# Fitting a helical minibinder to a methyltransferase

This site on a methyltransferase from Gammaproteobacteria posed a problem of mixed chemistry. Aromatic and aliphatic side chains lay among charged groups and exposed backbone, so a binder had to cover greasy surface without stranding polar atoms away from water. A 77-residue helical minibinder was the starting point, and each round of mutations was applied to the working design, the best one so far. All structures and binding outcomes here are predictions from computer models, not measurements.

Target sequence: MTSERNQQTVYQIVKKIPPGCVATYGQVADLSNAPGRARWIGYLLRQSPPEEKLPWHRVVNAKGRISFPEGSEKHAMQRRLLEEEGVVFTRGVIDLKQFQWTFSLPDWLFAPPPE

Starting binder: QESPEMIFLRNVLRIDPETLYREVQELVAADGNAAYARLGRAIRRFMAVDPDSPEADAILREIMALRRRIREEHRRR

Predicted complex (target, then binder):
Amino acid sequence: MTSERNQQTVYQIVKKIPPGCVATYGQVADLSNAPGRARWIGYLLRQSPPEEKLPWHRVVNAKGRISFPEGSEKHAMQRRLLEEEGVVFTRGVIDLKQFQWTFSLPDWLFAPPPE
Amino acid sequence: QESPEMIFLRNVLRIDPETLYREVQELVAADGNAAYARLGRAIRRFMAVDPDSPEADAILREIMALRRRIREEHRRR
């Protein structure tokens, strides 16, 4: 299985995560036809080219935490981007019951086409 | 090769098709659009087949066509 074939699918799935929502790495893997490959999703997002303008900040771990080390520049940047979209952290944890992206069939039916 | 949109739809339906079916039934109750009823029947048929089969492929293409029809009808309103 080639990673390039799965990479573009991962990018397209991550681009579907709405602002103000988050997805877990495992959720993205499941939706991208790569079940069990959550660590691989993290790798792909970290190496994505800047011109993709990928909303990588909307992907968090299964505990609702940012995966970058606390105190790092990337951790602070991801937290700021999520807070700007209305996501709330409590003791460094996002309440996934509230903020995790759930597929909505009405939203999908009328979503604008990708560019 | 299967497009990213088709991969997404297949996997959404594989994960929790009953929730999607319930959402369609809510649309049918609220609007009564015949295309929503057809969409619900397509989801039910997908649930009855191997999600990686040629039959599932055909159902997914039908769902994509229904989406286009629903969007066109919505635009005319």

## 1. p.Val12Lys + p.Arg67Trp

This design ranked far lower than the start. Binder Val12 had rested on target Phe103, while Arg67 had hydrogen-bonded to the backbone of target Trp108, Leu109 and Ala111. The variant could not be placed reliably. A charge beside an aromatic ring and the loss of arginine's hydrogen-bond donors were both plausible causes.

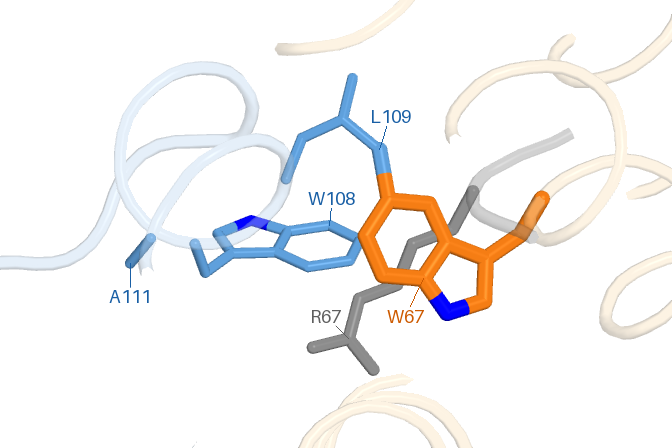
The p.Arg67Trp site near target Trp108, Leu109 and Ala111, with the old side chain gray, the new one orange and target residues blue. In every panel, a dashed line is a polar contact in that particular model; the text goes by what most predictions agree on, which may be fewer bonds.

## 2. p.Leu9Lys

On its own, this mutation was predicted to weaken binding greatly. Binder Leu9 had lain against target Trp108, and with lysine no dependable binding arrangement emerged. Burying a charged amine costs its contact with water, which probably made lysine a poor cover for the indole ring.

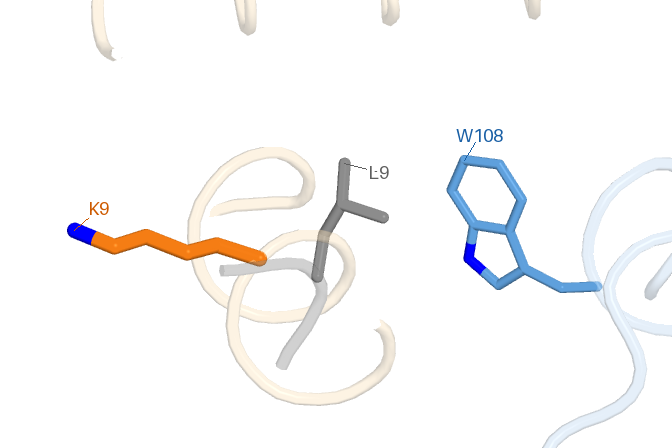
The p.Leu9Lys variant laid onto the earlier pose, beside target Trp108.

## 3. p.Glu5Leu + p.Ile7Ala

The modelled interaction got much weaker. Binder Glu5 had formed a salt bridge with target Lys16 and a hydrogen bond to Trp108, and Ile7 had touched target Thr9 and Asn33. Leucine cannot make those polar bonds and alanine covers less surface, but the variant's position was too uncertain to show which mattered.

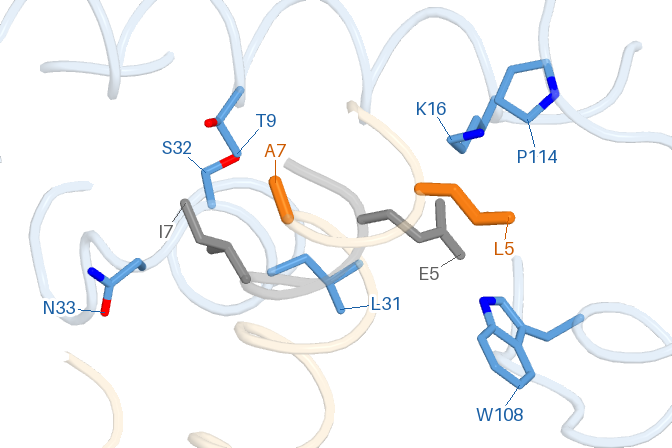
The p.Glu5Leu and p.Ile7Ala sites with target Thr9, Lys16, Asn33 and Trp108.

## 4. p.Leu9Ala + p.Arg67Leu

Together, these mutations ranked far lower. Binder Ala9 still reached target Trp108, and Leu67 still touched Trp108 and Leu109, but arginine's hydrogen bonds to the target backbone vanished. Binder Glu5 also lost its bond to Trp108. Nonpolar contact apparently did not replace the polar bonds, although the smaller residue at position 9 may have shared the blame.

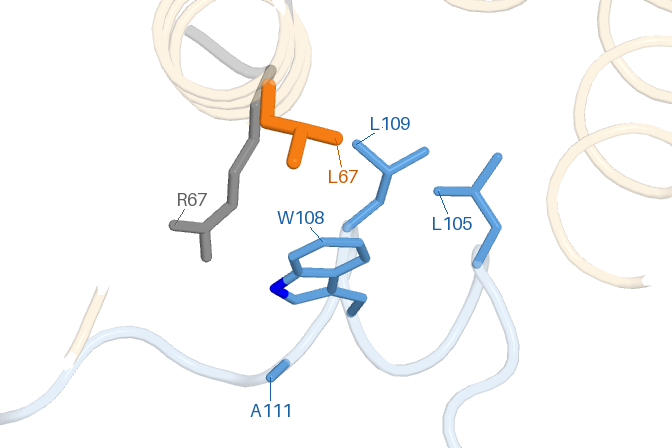
The p.Arg67Leu site with target Leu105, Trp108, Leu109 and Ala111.

## 5. p.Glu5Phe + p.Glu23Met

Predicted binding weakened sharply, and no trustworthy complex was obtained. Binder Glu5 had paired with target Lys16, and Glu23 had hydrogen-bonded to the backbone of target Leu105 while touching Pro106. Both carboxylates gave way to nonpolar groups, possibly leaving their polar partners unsatisfied.

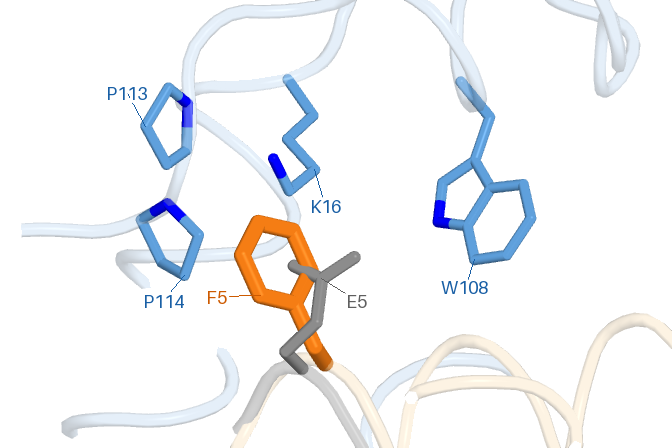
The p.Glu5Phe site with target Lys16, Trp108, Pro113 and Pro114.

## 6. p.Leu20Phe + p.Ile70Val

This pair fell far below the working design. Binder Leu20 had sat against target Phe103 and Leu105, and Ile70 against target Phe110. The variant had no reliable placement. Phenylalanine may have crowded one patch, or valine may have underfilled the other, even though both residues were hydrophobic.

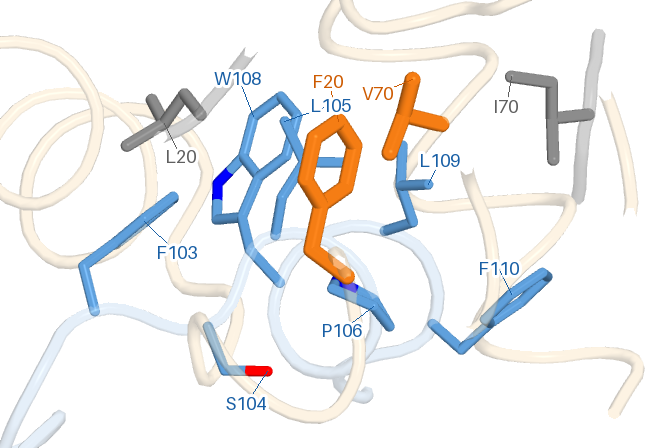
The p.Leu20Phe + p.Ile70Val variant laid onto the earlier pose, near target Phe103, Leu105 and Phe110.

## 7. p.Leu39Lys

This single mutation made the modelled interaction far weaker. Binder Leu39, on the third helix, had met target Leu109, and the lysine variant found no convincing fit. A charge probably suited this leucine-to-leucine contact poorly, though it might also have disturbed the binder's own packing.

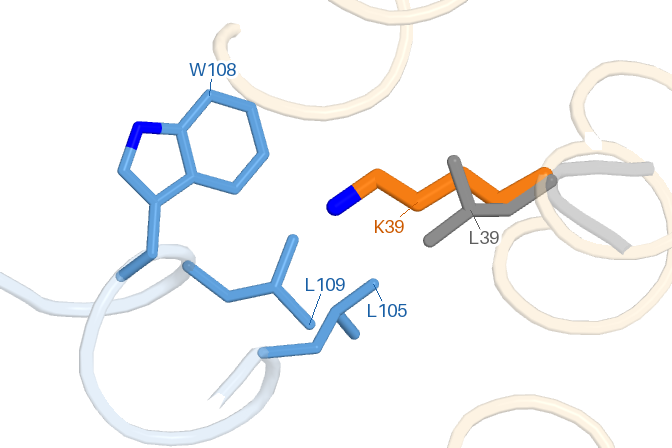
The p.Leu39Lys variant laid onto the earlier pose, near target Leu105, Trp108 and Leu109.

## 8. p.Ile7Glu

The design ranked lower. Binder Glu7 traded isoleucine's packing against target Thr9 and Asn33 for a salt bridge to Arg5 and a hydrogen bond to Thr9. Nearby, binder Phe8 lost touch with target Leu31, while binder Ile15 gained contact with Asp30 and Leu31. Water competes for exposed polar groups, so the new bonds may have been worth less than the packing they replaced.

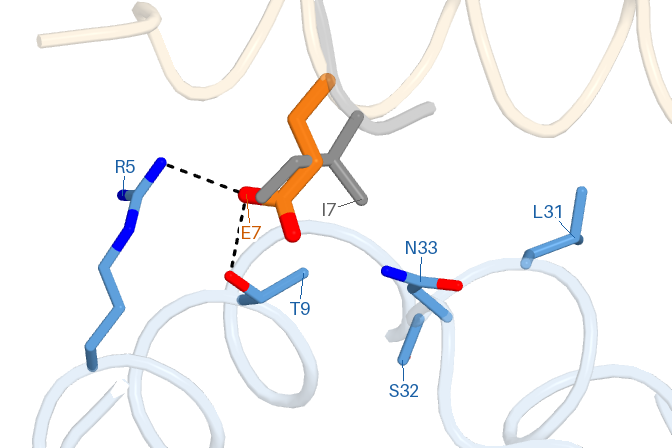
The p.Ile7Glu site with target Arg5, Thr9 and Asn33.

## 9. p.Glu23Asp + p.Ala37Glu

These mutations were predicted to strengthen binding, and both entered the working design. Binder Asp23 kept the hydrogen bond to the backbone of target Leu105 and the contacts with Leu105 and Pro106. Position 37 had no lasting target contact before or after. Elsewhere, binder Gln1 engaged target Arg5, and Phe8 reached target Trp108. The shorter acid may have let the binder settle closer, but neither mutation was tested alone.

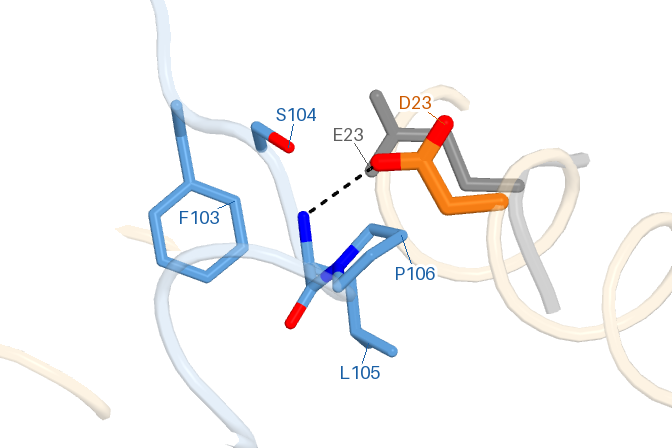
The p.Glu23Asp site with target Phe103, Ser104, Leu105 and Pro106.

## 10. p.Glu26Arg + p.Ala48Glu

This design ranked higher and became the working design. Neither binder position touched the target consistently, with either residue. Some contacts even disappeared, including that of binder Leu20 with target Leu105 and the hydrogen bond from binder Arg71 to the backbone of target Phe110. The contacts did not explain the gain.

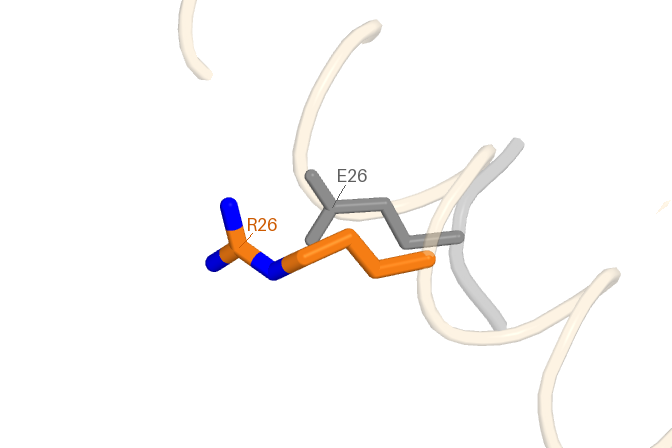
The p.Glu26Arg site, with no target residue close enough to be drawn.

## 11. p.Leu9Ile + p.Val12Tyr

The modelled interaction got considerably weaker, a large setback. Binder Ile9 touched target Phe103 as well as Trp108, and Tyr12 reached target Leu31 as well as Phe103. However, binder Asp23 lost its hydrogen bond to target Leu105, and Pro4 and Ile7 lost contact with target Thr9 and Ser32, respectively. Added bulk may have nudged the binder out of register.

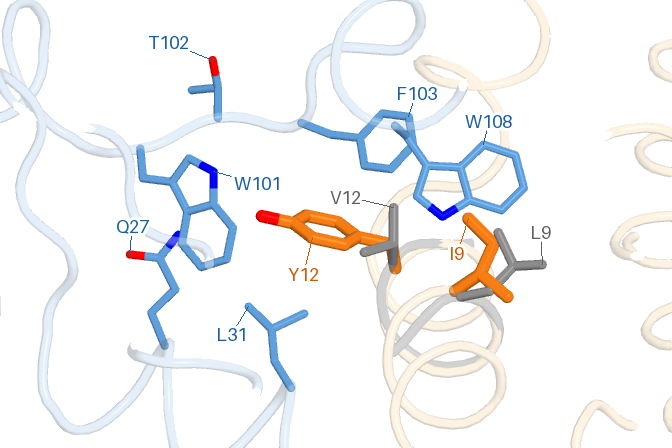
The p.Leu9Ile and p.Val12Tyr sites with target Leu31, Trp101, Phe103 and Trp108.

## 12. p.Leu20Val

Predicted binding strengthened, and the mutation was carried forward. Binder Val20, on the second helix, touched target Phe103 just as leucine had. The contacts offered no explanation, but a preference for a compact side chain would fit both this result and the earlier drop with the pair containing Phe20.

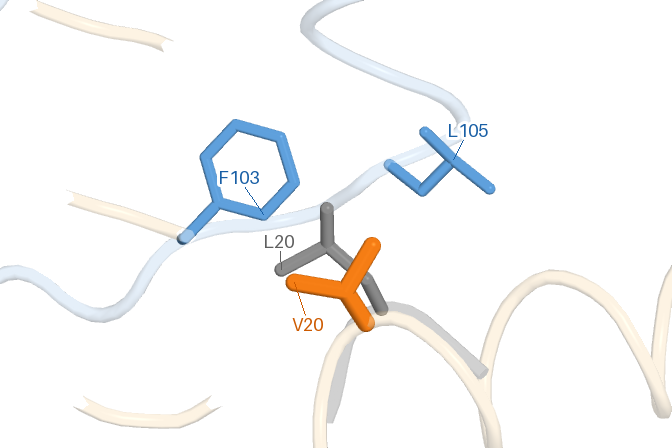
The p.Leu20Val site with target Phe103 and Leu105.

## 13. p.Ile7Gln + p.His74Trp

The combination ranked far lower, and its position on the target was uncertain. Binder Ile7 had lain along target Thr9, Ser32 and Asn33, and His74 against target Phe110. A polar residue at position 7 had already been unfavorable in design 8, but the larger ring at position 74 could also have interfered.

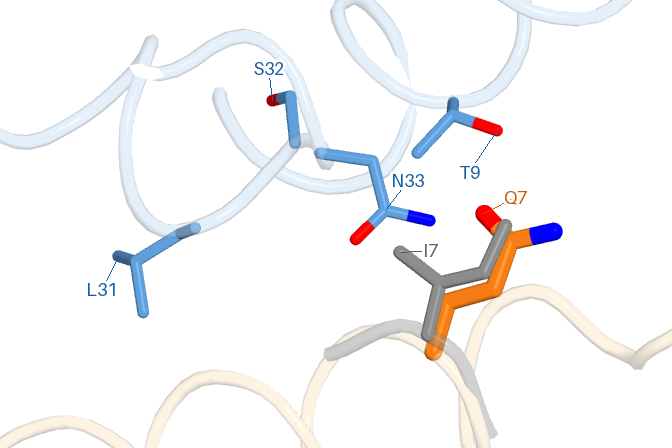
The p.Ile7Gln site, laid onto the earlier pose, with target Thr9, Leu31, Ser32 and Asn33.

## 14. p.Phe8His + p.His74Phe

These mutations were predicted to weaken binding severely. Binder Phe8 had nestled among target Ile13, Lys16, Leu31, Trp101, Phe103 and Trp108. Histidine lost Leu31 and Trp108, and neighboring binder Ile7 lost target Ser32 and Asn33, while Phe74 kept the contact with target Phe110. A smaller, more polar ring probably filled the pocket poorly, although an effect of Phe74 could not be excluded.

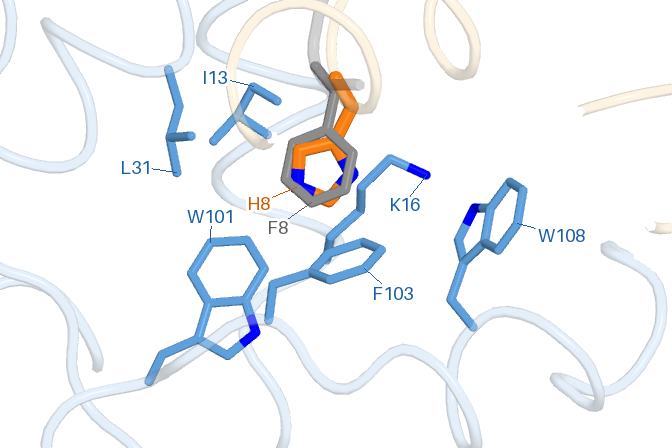
The p.Phe8His site with target Ile13, Lys16, Leu31, Trp101, Phe103 and Trp108.

## 15. p.Pro4Leu + p.Leu9Ile

The ranking was essentially unchanged, and neither mutation was kept. Binder Leu4 retained target Gln12 and exchanged Thr9 for Ile13, while Ile9 again spanned target Phe103 and Trp108. Gains elsewhere came with the loss of binder Ile7's contacts with target Ser32 and Asn33. Because isoleucine at position 9 was tolerated here, Tyr12 became the likelier cause of the drop in design 11.

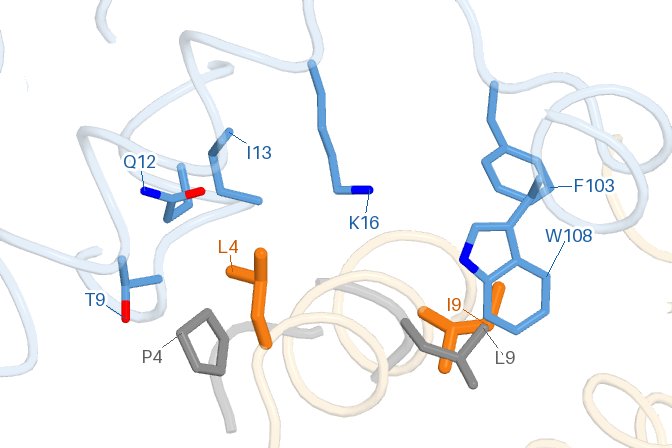
The p.Pro4Leu and p.Leu9Ile sites with target Thr9, Gln12, Ile13, Phe103 and Trp108.

## 16. p.Phe8Trp

The modelled interaction got weaker, so the working design stood. Binder Trp8 kept most of phenylalanine's neighbors but lost target Trp101. The larger indole probably could not seat itself as well. Together with the histidine result, this suggested a pocket matched to a phenyl ring.

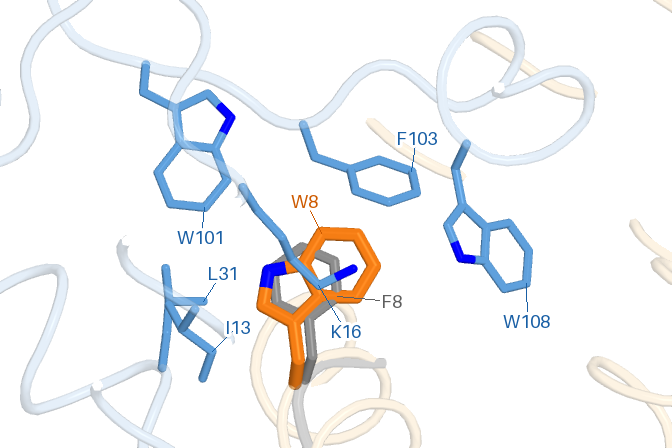
The p.Phe8Trp site with target Ile13, Lys16, Leu31, Trp101, Phe103 and Trp108.

## What the predictions favored

The best design overall came from design 12 and carried p.Leu20Val + p.Glu23Asp + p.Glu26Arg + p.Ala37Glu + p.Ala48Glu. It ranked far higher than the start, with a confidently modelled interface.

Final binder: QESPEMIFLRNVLRIDPETVYRDVQRLVAADGNAAYERLGRAIRRFMEVDPDSPEADAILREIMALRRRIREEHRRR

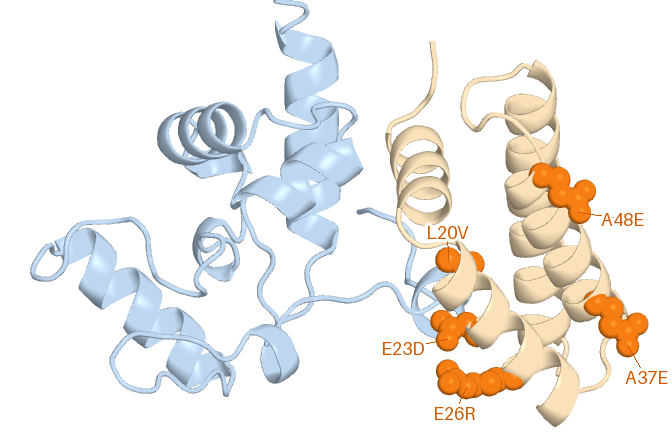
The final complex, with the target pale blue, the binder pale orange and side chains that differ from the start as orange spheres.

The predictions favored phenylalanine at binder position 8, in the pocket lined by target Ile13, Leu31, Trp101 and Phe103. Around it they favored aliphatic side chains: Ile7 along target Thr9 and Asn33, leucine or perhaps isoleucine at position 9 against target Trp108, compact valines at 12 and 20 against target Phe103, and Leu39 against target Leu109. Binder Ile70 and His74 covered target Phe110, though neither was varied alone.

The favored designs also kept binder Glu5 for target Lys16 and Trp108, an acid at position 23 for the backbone of target Leu105, and Arg67 and Arg71 for the backbone from target Trp108 to Ala111. The evidence for positions 5, 23 and 67 came only from paired mutations, and Arg71 was never changed.

The predictions argued against charges at binder positions 7, 9 and 39, and against resizing the ring at position 8. Less directly, they discouraged bulky aromatics at 12 and 20 and nonpolar replacements for the hydrogen-bonding residues.